Mutating a minibinder against SarZ

The starting design was an 88-residue helical minibinder set against SarZ, a helix-turn-helix transcriptional regulator from Lactobacillaceae. Every structure and binding effect described here was computed, and none was measured.

The target sequence was: MGVDMEKLTGVDSKVCFAIYNANKKFNRFYQNALSSYDLTYPQYIVMVVLWQYAPMTVRELGSHVDLDSGTLTPLLKRLDKKGWITKERSKKDERVVNIGVTDQAKKLEDDICTHVDTCFDILGMSKTQIADSVEVIDNILDKLDKVDTKKIKDAK

The binder began as: GVGELEELLRLLSRLKEGVRRRSKEERREAVEAIIRQAKRVRGRRAEAEAVARSAVGVPLIPRDAREEYVKNLKRRARELIEEERRRQ

The predicted pose of the binder on its target:
């Protein structure tokens, strides 16, 4: 056997399963934390980026949140309908749409962000634990980004 | 190359200053410079852009952990510099 099956199905599977479960639990956590604001977790992520960096184009926003246009466009449409964002065509180039934040949503920034931070404190993680956890995940993501899918398909 | 990655590291150091409650405009400008520099990195563009995306995400990190998170970004950039130096 050219590959140690125990290594492939043991420790490696446990890391994948841990990330899978962590993602499910964080989605539920943020769903609960954001329920009174009528925001989903992806919508909250978009709003944090917009609160900090707006105005920006849809393309810039997509690169900041790592979402393709097929996912981002419907998400922005819902935020617009709910009164969170503005859409404004560029005077220089009508094909460019700038995304901003409504006055209503600007007034909510401190309340929502403080609430989410307070909810997160319930986890009891130190700032070192938080930063180290993100670093471990970022390293895994970097390794996944480097994967050549041709090598996966050619592996037998 | 190394020089482009060293400039990225320098710009990340400016981001640490931004977490001390500078204006949103100053933080936006710092992040935009990081993004622009990451796109200029030859040979390591994907890794540099990943660092830039992480820098964009600083506001999603709990406020009291942001400084430690930025230190970790700077360490990632230093590691890329060392790896690129070994290739030369």
């Amino acid at each position: 056997m050219g590959v140690d099956m125990e290594k492939l199905t043991g420790v490696d599977s446990k890391v994948c399963f841990a990330i899978y479960n962590a993602n499910k639990k964080f989605n539920r956590f943020y769903q609960n934390a954001l329920s009174s604001y009528d925001l989903t977790y992806p919508q909250y992520i978009v709003m944090v980026v917009l609160w900090q960096y707006a105005p920006m184009t849809v393309r810039e926003l997509g690169s900041h949140v790592d979402l393709d246009s097929g996912t981002l466009t419907p998400l922005l449409k819902r935020l617009d309908k709910k009164g969170w964002i503005t859409k404004e065509r560029s005077k220089k180039d009508e094909r460019v749409v700038n995304i901003g934040v409504t006055d209503q949503a600007k007034k909510l920034e401190d309340d929502i962000c403080t609430h989410v931070d307070t909810c997160f404190d319930i986890l009891g993680m130190s700032k070192t634990q938080i930063a180290d956890s993100v670093e471990v995940i970022d390293n895994i993501l970097d390794k996944l980004d480097k994967v050549d899918t041709k090598k996966i398909k050619d592996a037998k | 190359g190394v020089g482009e990655l060293e400039e990225l590291l320098r710009l990340l150091s400016r981001l640490k200053e931004g977490v001390r409650r500078r204006s949103k405009e100053e933080r936006r400008e710092a992040v935009e410079a990081i993004i622009r520099q990451a796109k200029r990195v030859r040979g390591r563009r994907a890794e540099a852009e990943a660092v830039a995306r992480s820098a964009v995400g600083v506001p999603l990190i709990p406020r009291d952990a942001r400084e430690e998170y930025v230190k970790n970004l700077k360490r990632r950039a230093r590691e890329l510099i060392e790896e690129e130096r070994r290739r030369q």

The binder's second helix lay against the target's Trp51, Gln52 and Tyr53. Its third helix reached the target's Ile45, Val48, Tyr53 and His64, and a short loop led into the fourth, which ran along the target from Asp117 to Glu135. Mutations always refer to the binder, and each step was compared with the baseline, the best design up to then.

1. We began with Ala65Gln. The alanine, in the fourth helix, rested against the target's Lys127 and Ile130. With this mutation applied, predicted binding was greatly reduced, and the starting design remained the baseline. No reliable bound arrangement emerged. The likely reason is that a methyl group fitted where the two helices met, while a longer, polar side chain had too little room.

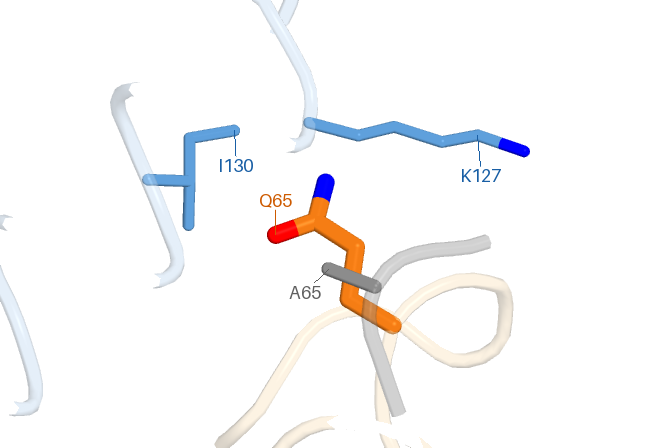
Ala65Gln beside the target's Lys127 and Ile130, with the old side chain in gray, the new one in orange and target residues in blue. Here and below, any dashes link polar atoms that lie close in one sampled model; the text follows the consensus of the predictions, so the two can differ.

2. Next came Val56Phe+Ile61Leu. Val56, in the third helix, touched the target's Tyr53 and His64 and made a backbone hydrogen bond to Tyr53, while Ile61, in the loop, touched the target's Val134. Predicted affinity rose, and both mutations entered the baseline. Phe56 kept the valine's contacts and added the target's Val49. Leu61 still met Val134, although the binder's Leu60 lost the target's Ile45. The larger ring plausibly covered more nonpolar surface, but the two mutations were never tested apart.

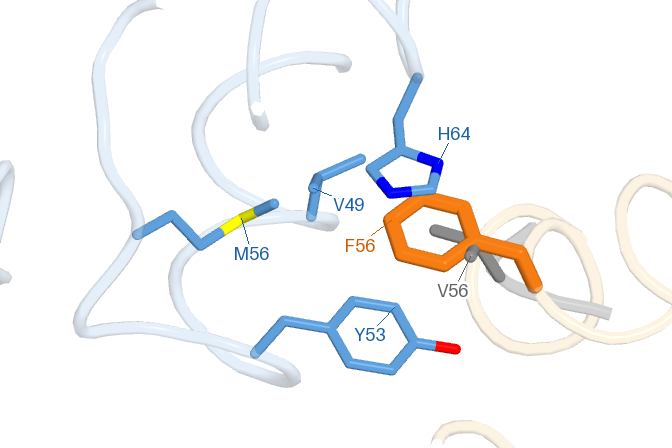
Val56Phe with the target's Val49, Tyr53, Met56 and His64.

3. Ala65Arg+Arg75Lys changed the alanine facing the target's Lys127 and Ile130, along with an arginine that formed a salt bridge to the target's Glu135. For this binder, the pair was predicted to hinder binding severely, and it was dropped. The binder could not be placed with confidence. Arginine at 65 would bring bulk and positive charge beside a target lysine, which fits the first step, though the shorter reach of Lys75 may also have mattered.

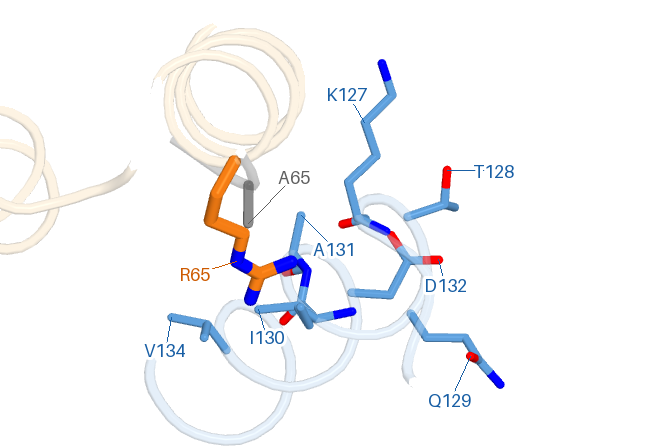
Ala65Arg, overlaid on the earlier design's pose, with target residues including Lys127, Ile130 and Ala131.

4. Glu17Ala altered a first-helix residue that had no lasting contact with the target. In the prediction it seemed to hurt binding, so the glutamate stayed. The alanine made no contact either, yet the interface shifted. A few contacts appeared elsewhere, while the binder's Leu61, Pro62 and Arg63 lost the target's Val134, Phe120 and Asp117, respectively. The contacts do not explain how a distant mutation did this.

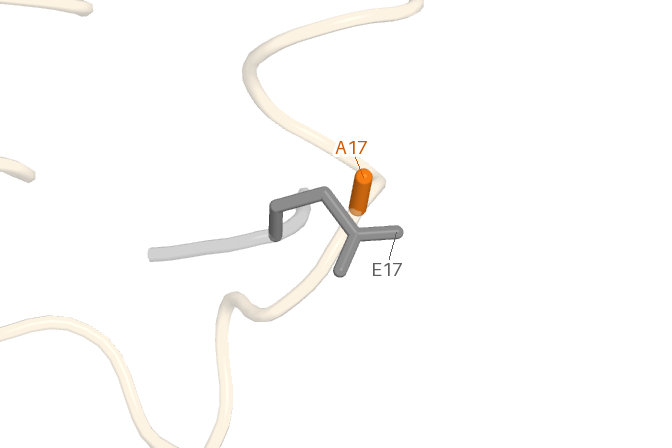
Glu17Ala, with no target residue near enough to be drawn.

5. Tyr69Phe+Arg75Ile followed. Tyr69 lay against the target's Ala131, Val134 and Glu135 and hydrogen-bonded to its Asp138, and Arg75 paired with Glu135. With these applied, modelled binding was sharply reduced, and the baseline stood. There was no dependable pose to inspect. The pair removed a hydroxyl and a positive charge facing an acidic stretch of the target, and either loss, or both, could have been responsible.

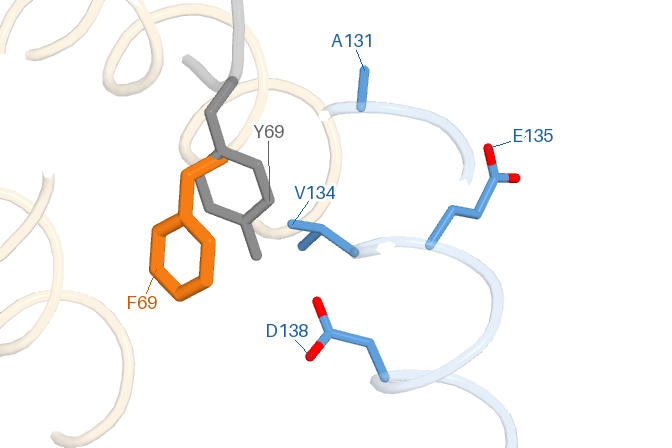
Tyr69Phe with the target's Ala131, Val134, Glu135 and Asp138.

6. In Ile35Glu+Arg44Leu, the second-helix isoleucine only grazed the target's His64, and the loop arginine had no consistent target contact. When the binder carried both, its predicted affinity fell steeply, and neither was kept. No convincing complex formed. With so little contact to lose, an effect on the binder's own fold was one possibility, but this step could not say which mutation was at fault.

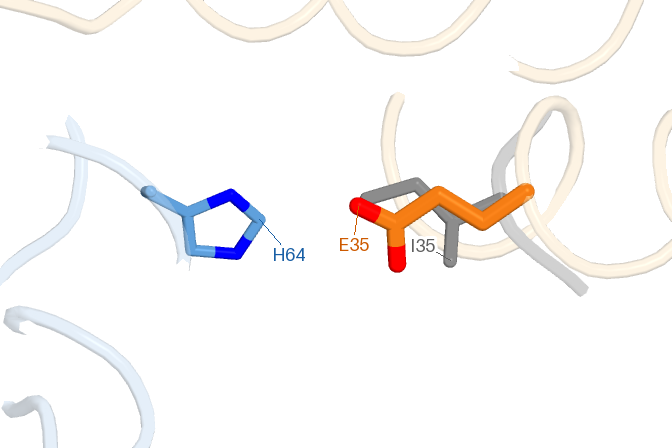
Ile35Glu near the target's His64, superimposed on the earlier design's pose.

7. Pro59Lys replaced a third-helix proline that sat against the target's Gln52 and Tyr53. This mutation was predicted to hinder binding badly, and it was set aside. The binding arrangement became uncertain. Lysine would put a charge into a sheltered, largely nonpolar spot near the target's Val48, where there was probably nothing to compensate for its lost hydration.

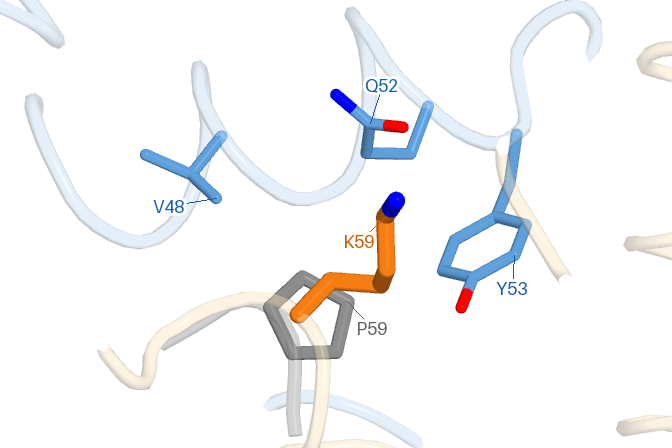
Pro59Lys with the target's Val48, Gln52 and Tyr53.

8. Pro59Ile changed the same proline, against the same target residues, Gln52 and Tyr53. By prediction it seemed to help binding, and it joined the baseline. Ile59 retained both contacts and reached the target's Val48 and Val49. The binder's Leu60 also regained the target's Ile45, and its Arg63 met the target's Cys113. So the proline itself was dispensable, and a branched hydrocarbon apparently filled this site better.

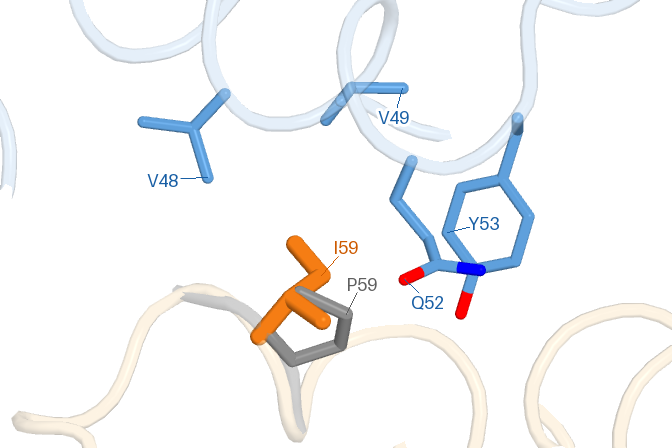
Pro59Ile with the target's Val48, Val49, Gln52 and Tyr53.

9. Lys16Glu+Asp64Met combined a first-helix position that made no regular target contact with a fourth-helix aspartate lying close to the target's Asp121. With both applied, predicted binding was enhanced, and the pair was carried forward. Glu16 stayed clear of the target, while Met64 leaned on the target's Lys127. The binder's Glu68 gained a hydrogen bond to the target's Thr128, and its Asn72 lost one to the backbone of Ala131. Relief of repulsion between the two aspartates is an attractive explanation, although a contribution from Glu16 cannot be excluded.

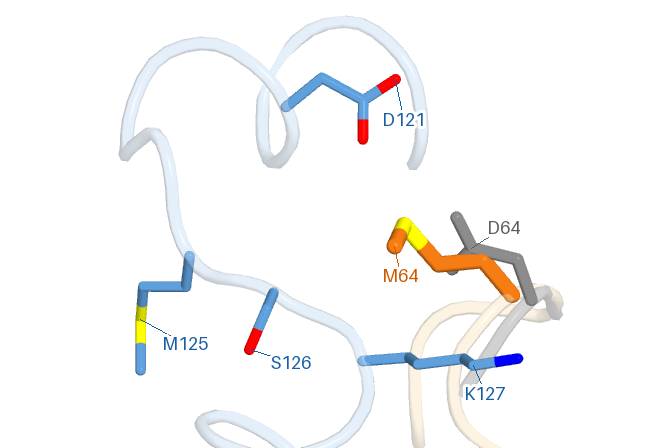
Asp64Met with the target's Asp121, Met125, Ser126 and Lys127.

10. We turn to Ala55His+Arg63Leu. Ala55 just brushed the target's Tyr53. Arg63 lay along the target's Cys113 and Thr114, hydrogen-bonded to Thr114, and held Asp117 through a salt bridge and a backbone hydrogen bond. Expected affinity fell a long way, leaving the baseline unchanged. The variant had no trustworthy pose. Leucine cannot reproduce the arginine's polar side-chain interactions, but histidine might equally have crowded the target's Tyr53.

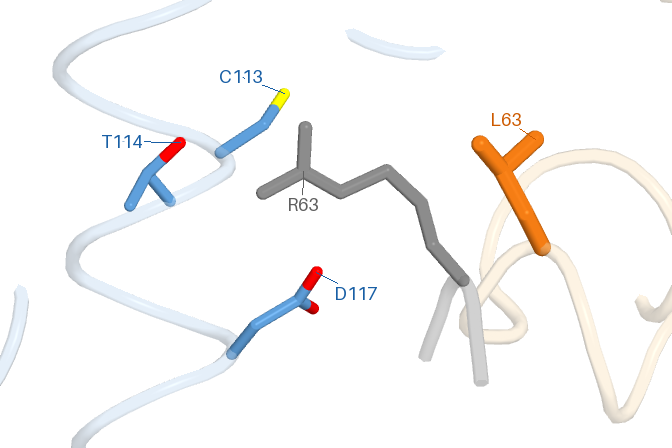
Arg63Leu with the target's Cys113, Thr114 and Asp117.

11. Arg28Tyr+Met64Trp introduced two aromatic rings. Arg28 touched the target's Tyr53 and hydrogen-bonded to the backbone of Tyr53 and Ala54, and Met64 touched the target's Lys127. The combination was computed to hinder binding and was not adopted. Trp64 spread across the target's Asp117, Phe120, Lys127 and Ile130, with hydrogen bonds to Asp121 and the Asp117 backbone. However, Tyr28 kept only the packing on Tyr53, and the binder's Pro62 lost the target's Ile130. Those losses may have outweighed the tryptophan's new contacts.

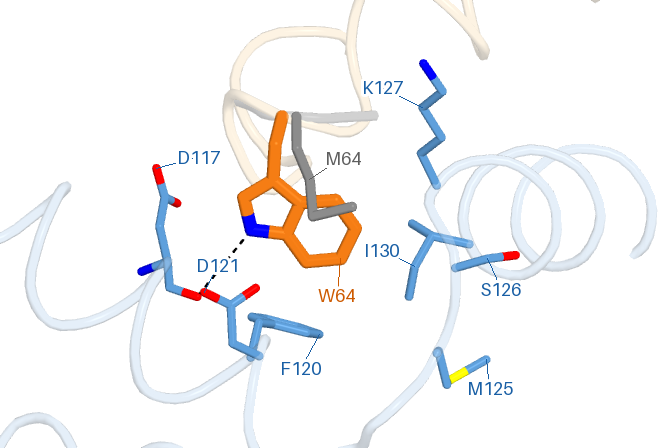
Met64Trp among target residues including Asp117, Phe120, Asp121, Lys127 and Ile130.

12. In Ile59Tyr+Asn72Phe, the isoleucine was nestled against the target's Val48, Gln52 and Tyr53, and the asparagine hydrogen-bonded to the target's Asp132 and Glu135. The pair seemed to hurt predicted binding a great deal, and it was discarded. Tyr59 no longer met Val48, and Phe72 lay on Glu135 without either hydrogen bond. The binder's Lys24 also lost its hold on the target's Trp51 and Gln52. Perhaps tyrosine was too large for the site, though the polar losses at 72 offer another explanation.

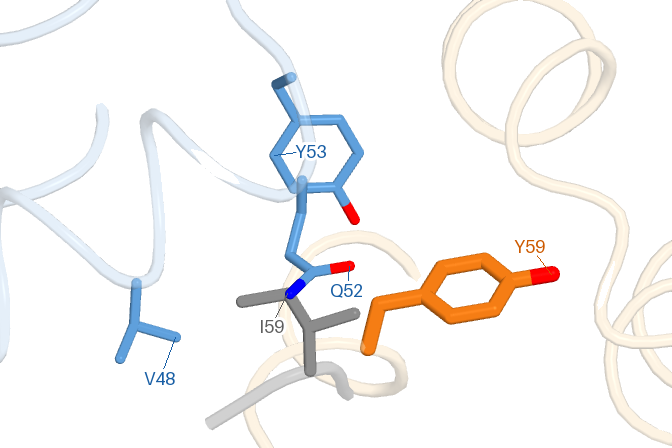
Ile59Tyr with the target's Val48, Gln52 and Tyr53.

13. Ile35Glu was then tried alone, where the isoleucine made only glancing contact with the target's His64. With it applied, predicted binding was roughly maintained, and the baseline kept its isoleucine. Glu35 formed a hydrogen bond to His64, but such a bond at the rim competes with water and may be worth little. This result pointed to Arg44Leu, or the combination, as the trouble in step 6, although the baseline had changed since then.

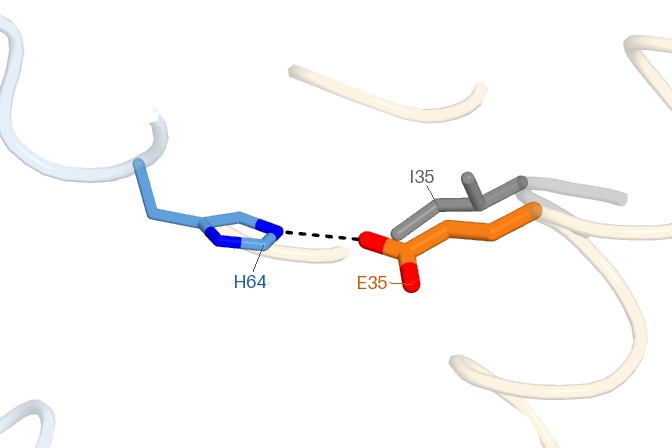
Ile35Glu with the target's His64.

14. Leu60Phe+Met64Ser changed a leucine lying on the target's Ile45 and Val48, and the methionine on its Lys127. When the binder carried these, its modelled affinity fell, so neither was retained. Phe60 kept both contacts and added the target's Val49, but Ser64 hardly reached Lys127, and the binder's Glu68 lost its hydrogen bond to the target's Thr128. Serine may have been too short, or phenylalanine an awkward fit despite its extra contact.

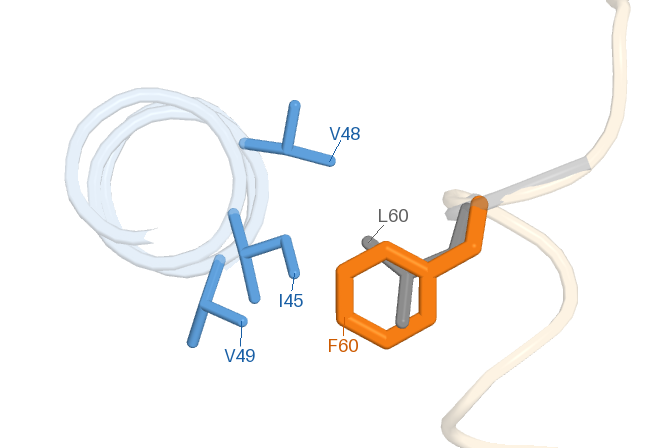
Leu60Phe with the target's Ile45, Val48 and Val49.

15. Lys24Phe+Arg28Val altered two second-helix residues. Lys24 formed a salt bridge with the target's Glu109 and hydrogen bonds with its Trp51 backbone and Gln52, while Arg28 bonded to the backbone of the target's Tyr53 and Ala54. The pair was predicted to hinder binding heavily and was rejected. No credible placement remained. Exposed backbone carbonyls need hydrogen-bond donors, and these nonpolar side chains offered none, which probably loosened this end of the interface.

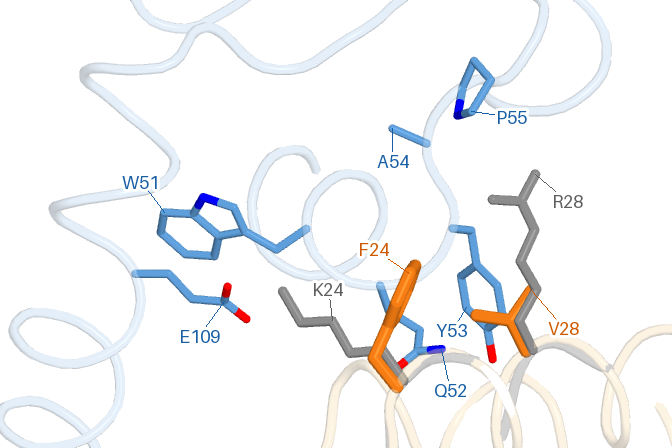
Lys24Phe+Arg28Val, laid over the earlier design's pose, with target residues including Trp51, Gln52, Tyr53, Ala54 and Glu109.

The best design overall came from step 9 and carried Lys16Glu+Val56Phe+Pro59Ile+Ile61Leu+Asp64Met. It was predicted to bind far better than the start, with a confidently modelled interface.

Its sequence was: GVGELEELLRLLSRLEEGVRRRSKEERREAVEAIIRQAKRVRGRRAEAEAVARSAFGVILLPRMAREEYVKNLKRRARELIEEERRRQ

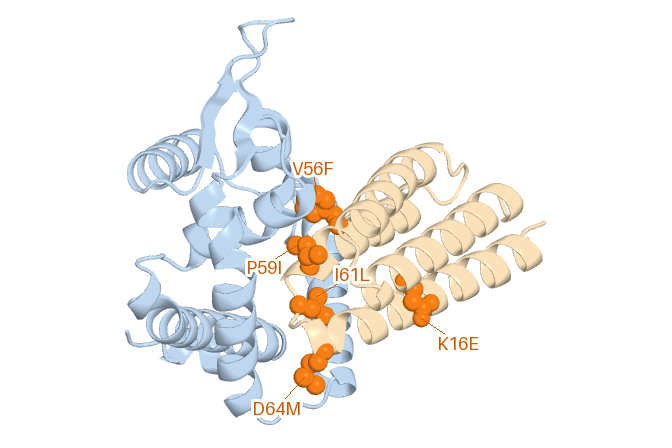
The final complex, with the target in pale blue, the binder in pale orange and the side chains that differ from the start as orange spheres.

So what did this target want? The predictions favored a nonpolar center, with the binder's Phe56, Ile59 and Leu60 covering the target's Ile45, Val48, Val49 and Tyr53, and its Leu61 and Pro62 meeting the target's Val134, Phe120 and Ile130. The clearest lessons came from single mutations: binder position 59 suited a branched hydrophobic residue, and position 65 suited a small alanine. At binder position 64, the favored design had a flexible, neutral methionine in place of an acid beside the target's Asp121.

Around that center, the predictions favored keeping the binder's polar partners: Lys24 and Arg28 for the target's backbone from Trp51 to Ala54, Arg63 for its Asp117, and Tyr69, Asn72 and Arg75 for its acidic Asp132, Glu135 and Asp138. That evidence came from paired mutations, so their individual importance remains uncertain. The predictions argued against a positive charge at 59, long side chains at 65, and exchanging these hydrogen-bonding residues for hydrophobic ones. They also gave reason for care with binder residues away from the target, such as Glu17.